The binder covered a mostly helical surface on the small subunit of bacterial acetolactate synthase, where two stretches of helix present nonpolar side chains among polar and charged ones.

Target sequence: MNVRNHTISLLVKNKPDVLARISGILSAKGFNIENISANVTMNPDITKITMVAKGDTATIVKIEKEMKKLIDVVDVIRVKEKNAIQREMALIRVRIDRETRNNVMKTLDSLRCRVLDESSDRLLLEITGETGEIDQALTALEALGMEDMSRSGVVVL

Starting binder: SDSDSDDDIFFRLVRALQRAQGAIKFLEFMLSSDNFDADIFEFFLKLLAKQLKKMEPLIDKVNNPELRREYRQAKRRYRELRRAFRRRLSQ

Predicted starting complex, target first:
């Protein structure tokens, strides 16, 4: 019995109450959702909702079954991790000082962080990648003095 | 406003511990990596040591067994990581 992250996508009708109904089921059933993203597709009447749920295989099967019961859910897609492209993006603010700046910049290069802006005592950073790559980078950024972070959630194709 | 108030001390300890734990995780990752960079590794060892040094005078001012346990664990990992660094440099 392996507890791990599972990714599932929903294609839903783009209606005002659909997200509320989905969140109600997630709450009522006690599913552990790590992140969620929702974006209108190329069809403006359809929204794609991608969720990452933590649990065993039975957990993701239950989520799939509950979501299929909703009339406004057009499709439920369990994402096969080996065949999927998954990305996240994070924006981060990190404190710097003159003494450490060179080592900080060298570290950021190794993490493939993009510098969006620099002031005398702060860096604004962007990182895009797989969940594990972002998680790893965040541990290094924490040690460097990360002040704030904003994370998008998973996008899959 | 005294920066040594009980709440201020606790916050400073938690912040330093979070930074120490981040450094430890990144150092452990670098040890398992084929792309070991000694300059970056040494830099993060110094960051870890700095956080532990900040915590040392404060840890006994807060009666928090969990925080004290985490501090002692971080000190142990620091010593192990220094030893691992020296081994890598001798290869």
């Amino acid at each position: 019995m392996n507890v791990r992250n599972h990714t599932i996508s929903l294609l839903v009708k783009n209606k005002p109450d659909v997200l509320a109904r989905i969140s109600g089921i997630l709450s009522a059933k006690g599913f552990n959702i790590e992140n969620i993203s929702a974006n209108v597709t190329m069809n403006p009447d359809i929204t794609k909702i991608t969720m990452v749920a933590k649990g065993d295989t039975a957990t993701i099967v239950k989520i799939e079954k509950e979501m299929k019961k909703l009339i406004d859910v057009v499709d439920v897609i369990r994402v096969k991790e080996k065949n999927a492209i998954q990305r996240e993006m994070a924006l981060i603010r990190v404190r710097i000082d003159r003494e450490t700046r060179n080592n900080v910049m060298k570290t950021l290069d190794s993490l493939r962080c993009r510098v969006l802006d620099e002031s005398s005592d702060r860096l604004l950073l962007e990182i895009t990648g797989e969940t594990g790559e972002i998680d790893q980078a965040l541990t290094a950024l924490e040690a460097l003095g990360m002040e704030d972070m904003s994370r998008s959630g998973v996008v899959v194709l | 406003s005294d920066s040594d108030s009980d709440d201020d001390i606790f916050f400073r300890l938690v912040r330093a511990l979070q930074r120490a734990q981040g450094a430890i995780k990144f150092l452990e990752f670098m040890l398992s990596s084929d792309n070991f960079d000694a300059d970056i590794f040494e830099f993060f060892l110094k960051l870890l040591a700095k956080q532990l040094k900040k915590m040392e005078p404060l840890i006994d001012k807060v009666n928090n067994p969990e925080l004290r346990r985490e501090y002692r664990q971080a000190k142990r990992r620091y010593r192990e990581l220094r030893r691992a660094f020296r081994r890598r440099l001798s290869q």

The structures and all effects on binding described here were computed, not measured in a laboratory. The binder had 91 residues, so any higher number below belongs to the target.

From the binder's first helix, Lys25 lay against Thr139, Phe26 against Leu111 and Ala140, and Phe29 against Gln136. Its second helix contributed Ile40, Phe43, Phe44 and Leu47, while Asp37 and Asp39 formed salt bridges with Lys106. Each mutant was compared with the incumbent, the best design up to that point.

## Mutant 1: F26W and F29D

Together, F26W and F29D weakened predicted binding. Trp26 kept the contacts with Leu111 and Ala140, but Asp29 only grazed Gln136, where the phenyl ring had packed. That lost cover may have been the cost. New bonds from binder Arg15 to Glu142 and the Met146 backbone did not compensate.

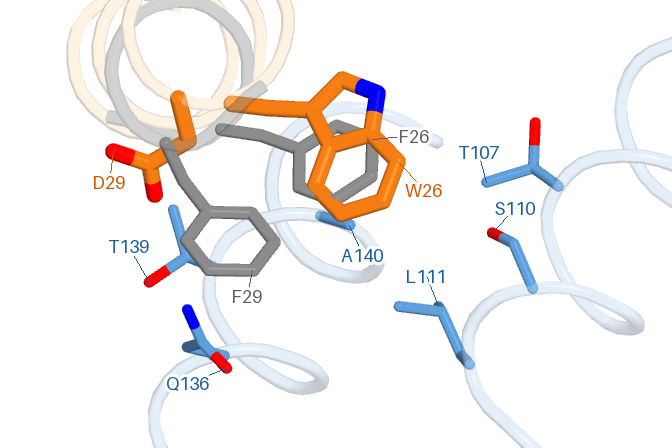
F26W and F29D near target Leu111, Gln136 and Ala140, with old side chains gray, new ones orange and target residues blue. Each close-up shows one of several predicted models, with close polar atoms joined by dashes; only those that persist from model to model count as bonds in the text.

## Mutant 2: R19L and F44Y

Against the incumbent, the R19L and F44Y mutant lost on predicted affinity. Leu19 packed on Ala143, which the arginine had only brushed. Tyr44 retained Thr107, Ala140, Ala143 and Leu144 and added a hydrogen bond to the Ala140 backbone. These contacts do not explain the loss, though burying a hydroxyl can cost more than its bond repays.

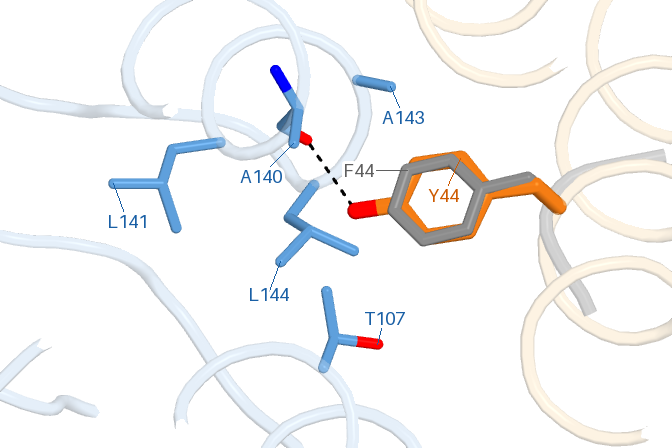
F44Y beside target Thr107, Ala140, Ala143 and Leu144.

## Mutant 3: Q18R and N64S

With Q18R and N64S, modelled binding stayed about where it was. Arg18 turned a glancing contact with Glu142 into packing and a salt bridge, while position 64 made no lasting contact either way. Water competes well for exposed charges, which may explain the lack of gain.

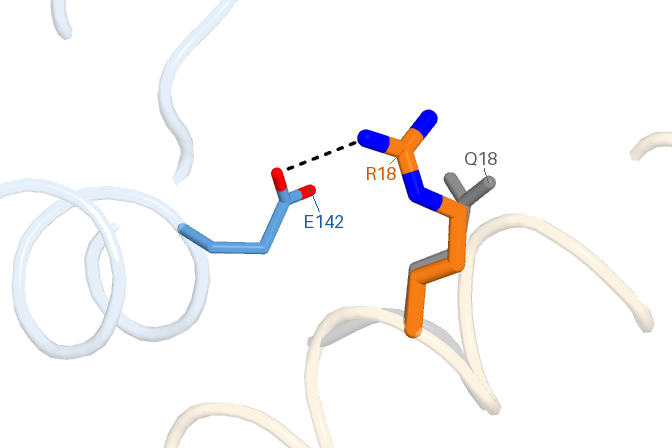
Q18R beside target Glu142.

## Mutant 4: R19D and F44L

Adding R19D and F44L was expected to make binding far weaker. No reliable pose emerged, leaving no new contacts to read. Leucine may have underfilled the space among Thr107, Ala140, Ala143 and Leu144, and Asp19 may have been repelled by Glu142.

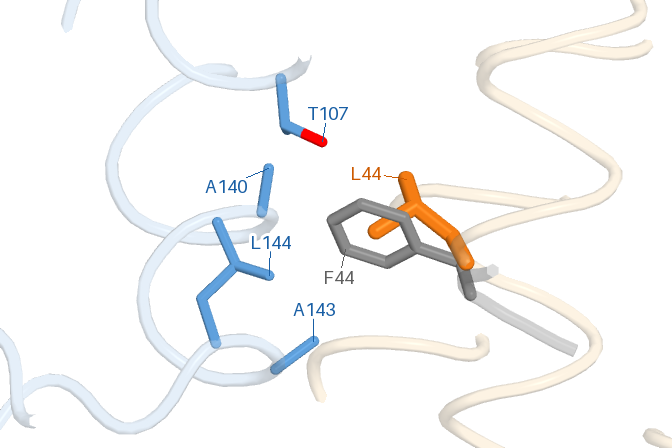
F44L with target Thr107, Ala140, Ala143 and Leu144.

## Mutant 5: F44M and L47F

The computed effect of F44M and L47F was strongly negative, and the binder could not be placed with confidence. Methionine gave up the flat ring at 44, while phenylalanine added bulk where Leu47 had met Ala143. Either could have spoiled the fit.

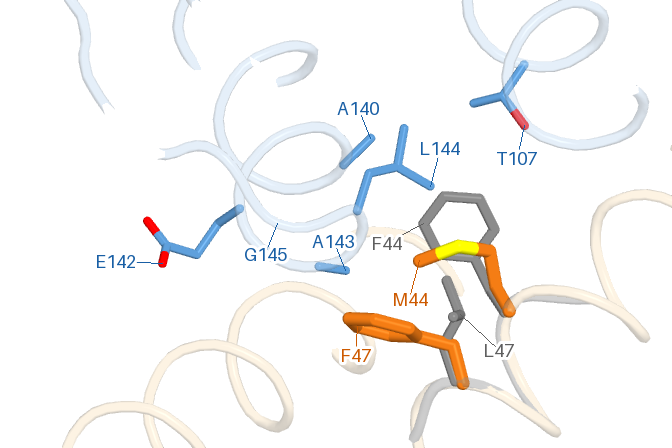
F44M and L47F, laid onto the earlier design's pose, near target Thr107, Ala140, Ala143 and Leu144.

## Mutant 6: R19N and F43Y

R19N and F43Y greatly weakened predicted binding, leaving the pose uncertain. Arg19 had been peripheral, whereas Phe43 had nestled among Thr100, Asn103, Val104 and Leu144. An added hydroxyl might not fit there, although the swaps were not separated.

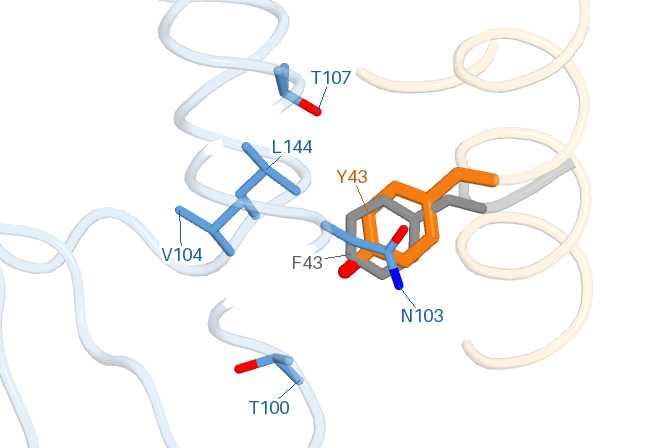
F43Y among target Thr100, Asn103, Val104 and Leu144.

## Mutant 7: A23V and F29L

The A23V and F29L mutant lost heavily to the incumbent on predicted affinity and had no dependable pose. Ala23 had sat just within reach of Thr139 and Ala143. Branched valine may have crowded that spot or strained the helix, while Leu29 removed the ring from Gln136.

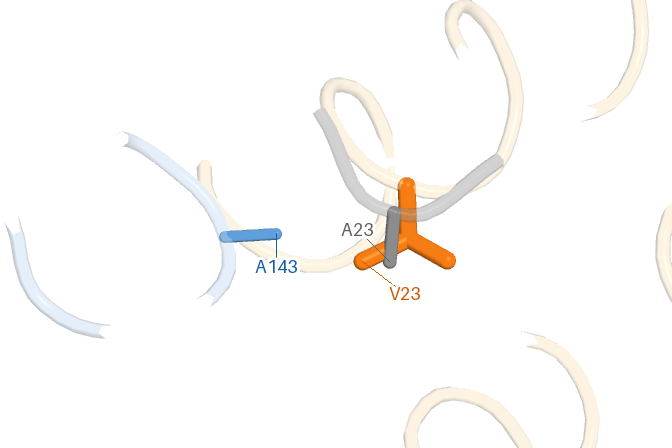
A23V beside target Ala143.

## Mutant 8: A23Q and F43R

When it came to A23Q and F43R, modelled binding got much worse, with no convincing docking. Glutamine needed more room than Ala23, and arginine put a positive charge in place of the ring against Val104 and Leu144, near Lys106. Both are plausible liabilities.

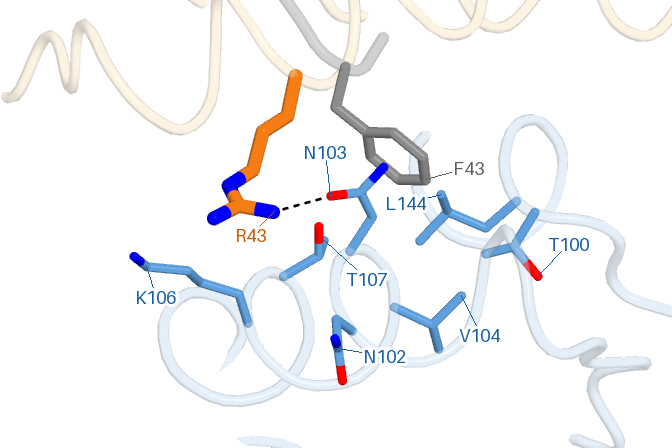
F43R near target Asn103, Val104, Lys106 and Leu144.

## Mutant 9: A23P and I40A

Introducing A23P and I40A was predicted to make binding far weaker, and no clear pose was found. Proline cannot donate the backbone hydrogen bond a helix needs, and alanine lacks most of the hydrocarbon that Ile40 had laid against Lys106.

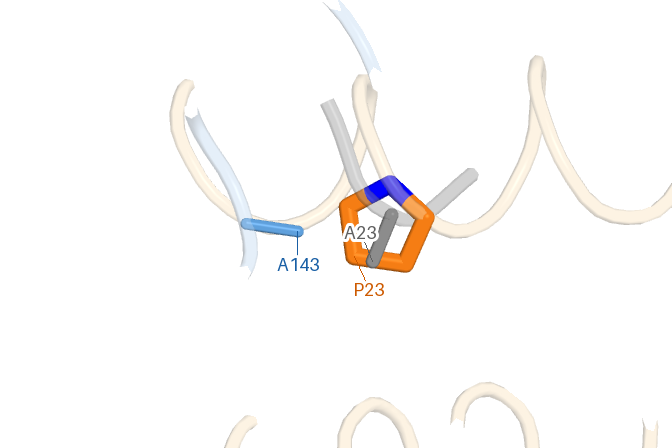
A23P beside target Ala143.

## Mutant 10: R19Y and D39Q

The predicted effect of R19Y and D39Q was negative. Tyr19 packed on Glu142 and Gly145, which arginine had only skimmed. Gln39 packed on Lys106 and hydrogen-bonded to it and Asn103, but the salt bridge was gone. Neutral contacts may have been a poor exchange for charge pairing.

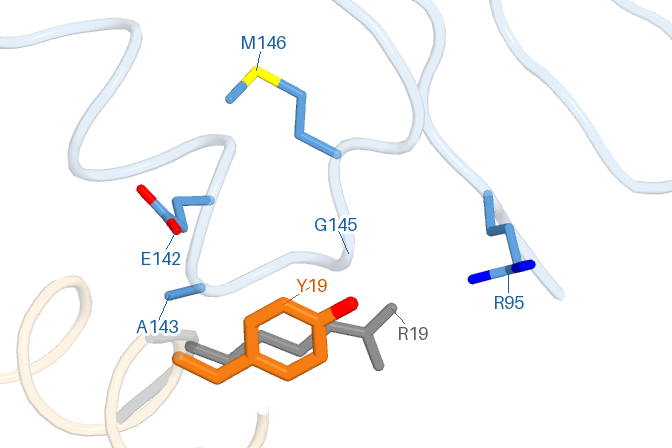
R19Y near target Glu142, Ala143 and Gly145.

## Mutant 11: R15F and R19Y

R15F and R19Y sharply weakened computed binding. Tyr19 again packed on Glu142, while Phe15, like the arginine before it, made no persistent contact. The contacts do not explain so large a drop, though losing two positive charges near acidic Glu142 might have contributed.

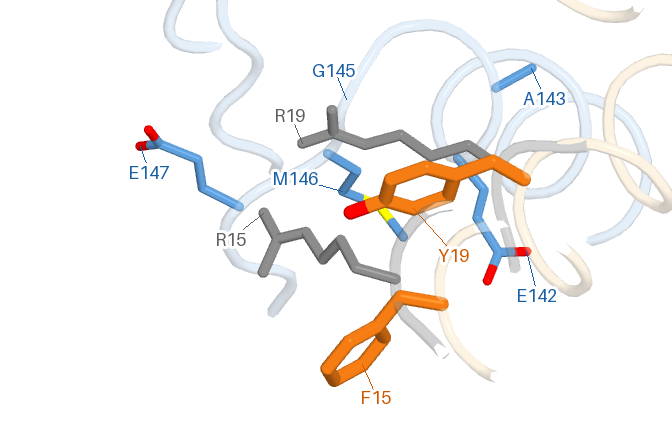
R15F and R19Y near target Glu142, Gly145 and Met146.

## Mutant 12: A23V and I40E

Against the incumbent, A23V with I40E lost badly on predicted affinity, yielding no trustworthy pose. Glutamate might in principle pair with Lys106, but it replaced nonpolar packing and added charge near binder Asp37 and Asp39. Val23, also present in mutant 7, was an equally plausible cause.

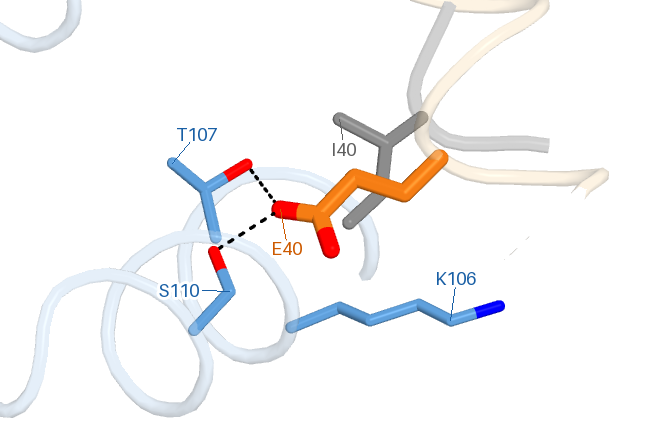
I40E near target Lys106, Thr107 and Ser110.

## Mutant 13: D37E and I40A

With D37E and I40A, modelled binding got far worse and the pose was unresolved. Both original residues had held Lys106, one by charge and one by packing. Glutamate preserved the charge at a longer reach, so the lost isoleucine seems the likelier cause, without being isolated.

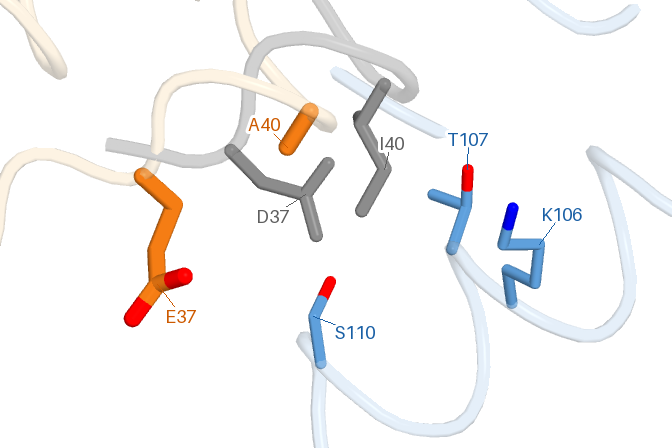
D37E and I40A near target Lys106, Thr107 and Ser110.

## Mutant 14: Q18D and F43R

Adding Q18D and F43R was expected to leave binding much weaker, again without a credible pose. Asp18 put an acid where glutamine had brushed Glu142. Arg43 had now fared badly with two different partners, suggesting that the Val104 and Leu144 patch disfavored a charged occupant.

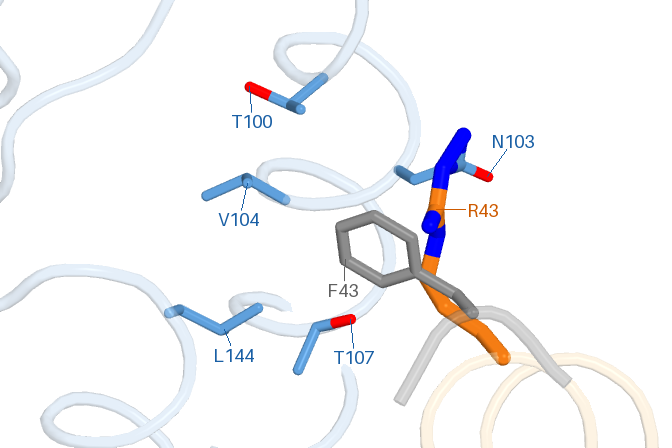
F43R among target Thr100, Asn103, Val104 and Leu144.

## Mutant 15: L47V and E56Q

The predicted effect of L47V and E56Q was positive, and this mutant became the incumbent. Val47 still packed on Ala143, and position 56 stayed out of steady contact. Elsewhere, binder Arg19 gained a hydrogen bond to the Ala143 backbone, and Arg15 bonded to Glu142 and the Met146 backbone. The shorter valine may have let the binder settle closer, but removing the charge at 56 could also have helped.

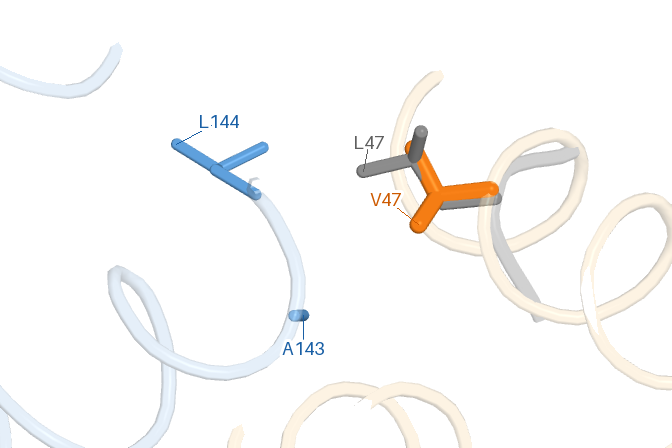
L47V beside target Ala143 and Leu144.

## Mutant 16: Q18R and G22A

Q18R and G22A strengthened predicted binding further and were carried forward with L47V and E56Q. Ala22 packed on Thr139, Glu142 and Ala143, where glycine had made little contact. Arg18 only grazed Glu142, as glutamine had, and Arg15 lost its bonds. Since Q18R had brought no gain in mutant 3, the likelier source was alanine, which can fill a small gap and steady a helix.

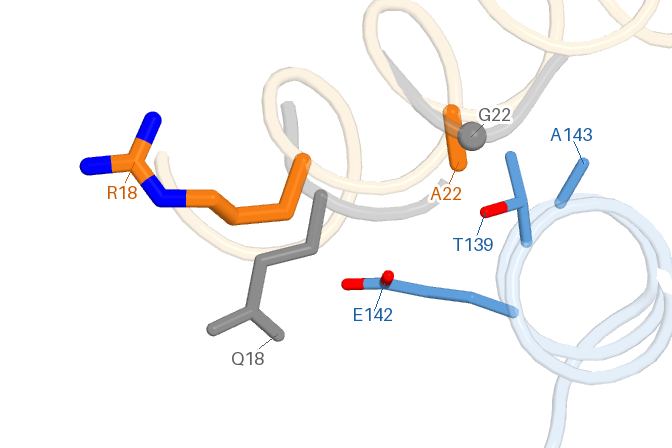
Q18R and G22A near target Thr139, Glu142 and Ala143.

## Mutant 17: F26Y and Q51H

Against the new incumbent, the F26Y and Q51H mutant roughly tied on predicted affinity and was not kept. Tyr26 preserved packing on Leu111 and Ala140. His51, previously a glutamine without steady contact, hydrogen-bonded to the Ala143 backbone. Arg19 lost its own bond there and formed a salt bridge with Glu142, on which it and Arg18 now packed. These exchanges may have cancelled out.

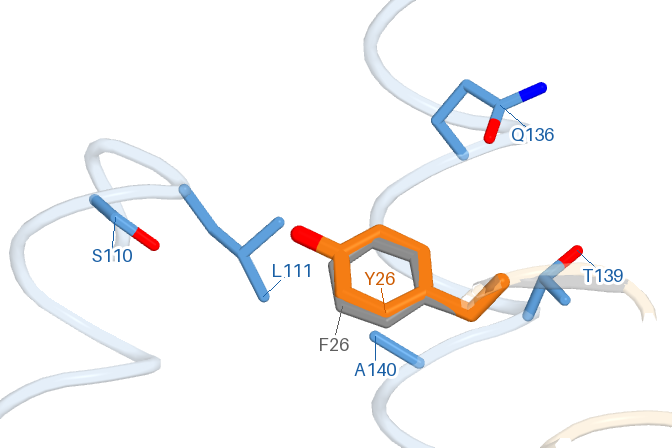
F26Y near target Ser110, Leu111 and Ala140.

## Mutant 18: F26Y and E66D

With F26Y and E66D, modelled binding stayed essentially level, and the incumbent remained. Tyr26 again packed like phenylalanine, and position 66 had no regular target contact before or after. Arg18 gained a salt bridge with Glu142, once more without evident benefit.

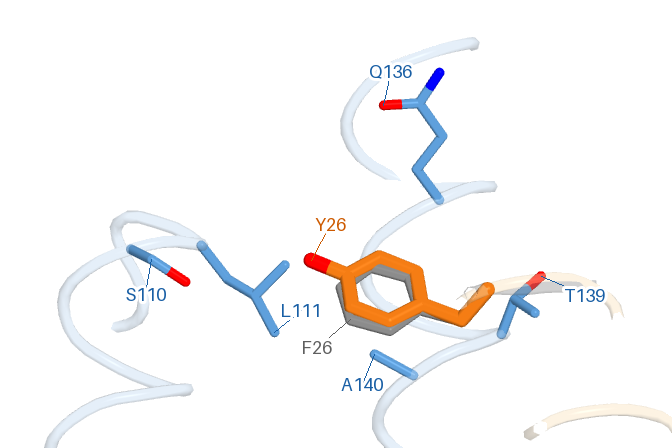
F26Y beside target Leu111, Gln136 and Ala140.

## What the target wanted

The best design was mutant 16, carrying Q18R, G22A, L47V and E56Q. It was predicted to bind better than the start, with a confidently modelled interface.

Final binder: SDSDSDDDIFFRLVRALRRAQAAIKFLEFMLSSDNFDADIFEFFLKVLAKQLKKMQPLIDKVNNPELRREYRQAKRRYRELRRAFRRRLSQ

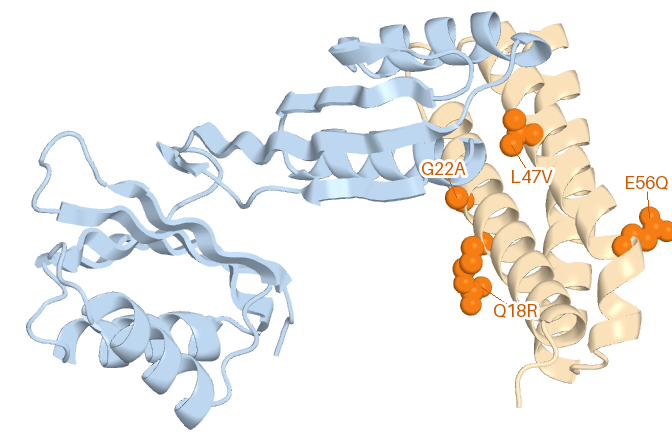
The final complex, with the target pale blue, the binder pale orange and side chains that differ from the start as orange spheres.

Because swaps came in pairs, each positional preference is an inference. The predictions favored an aromatic core on the binder: Phe43 against Val104 and Leu144, Phe44 across Thr107, Ala140, Ala143 and Leu144, Phe29 on Gln136, and phenylalanine or tyrosine at 26 on Leu111 and Ala140. Around Ala143 they favored compact side chains, namely Ala22, Ala23 and Val47, with Arg19 reaching the target backbone and Lys25 resting on Thr139. Lys106 was best served by acidic Asp37 and Asp39 with nonpolar Ile40.

The predictions argued against replacing Phe29, Phe43 or Phe44, putting bulk or proline at 23, shrinking or charging 40, and giving up Arg19 or the charge at 39. Extra salt bridges to Glu142 brought no consistent gain, so the modelled results favored a close nonpolar fit over more bonds at the rim.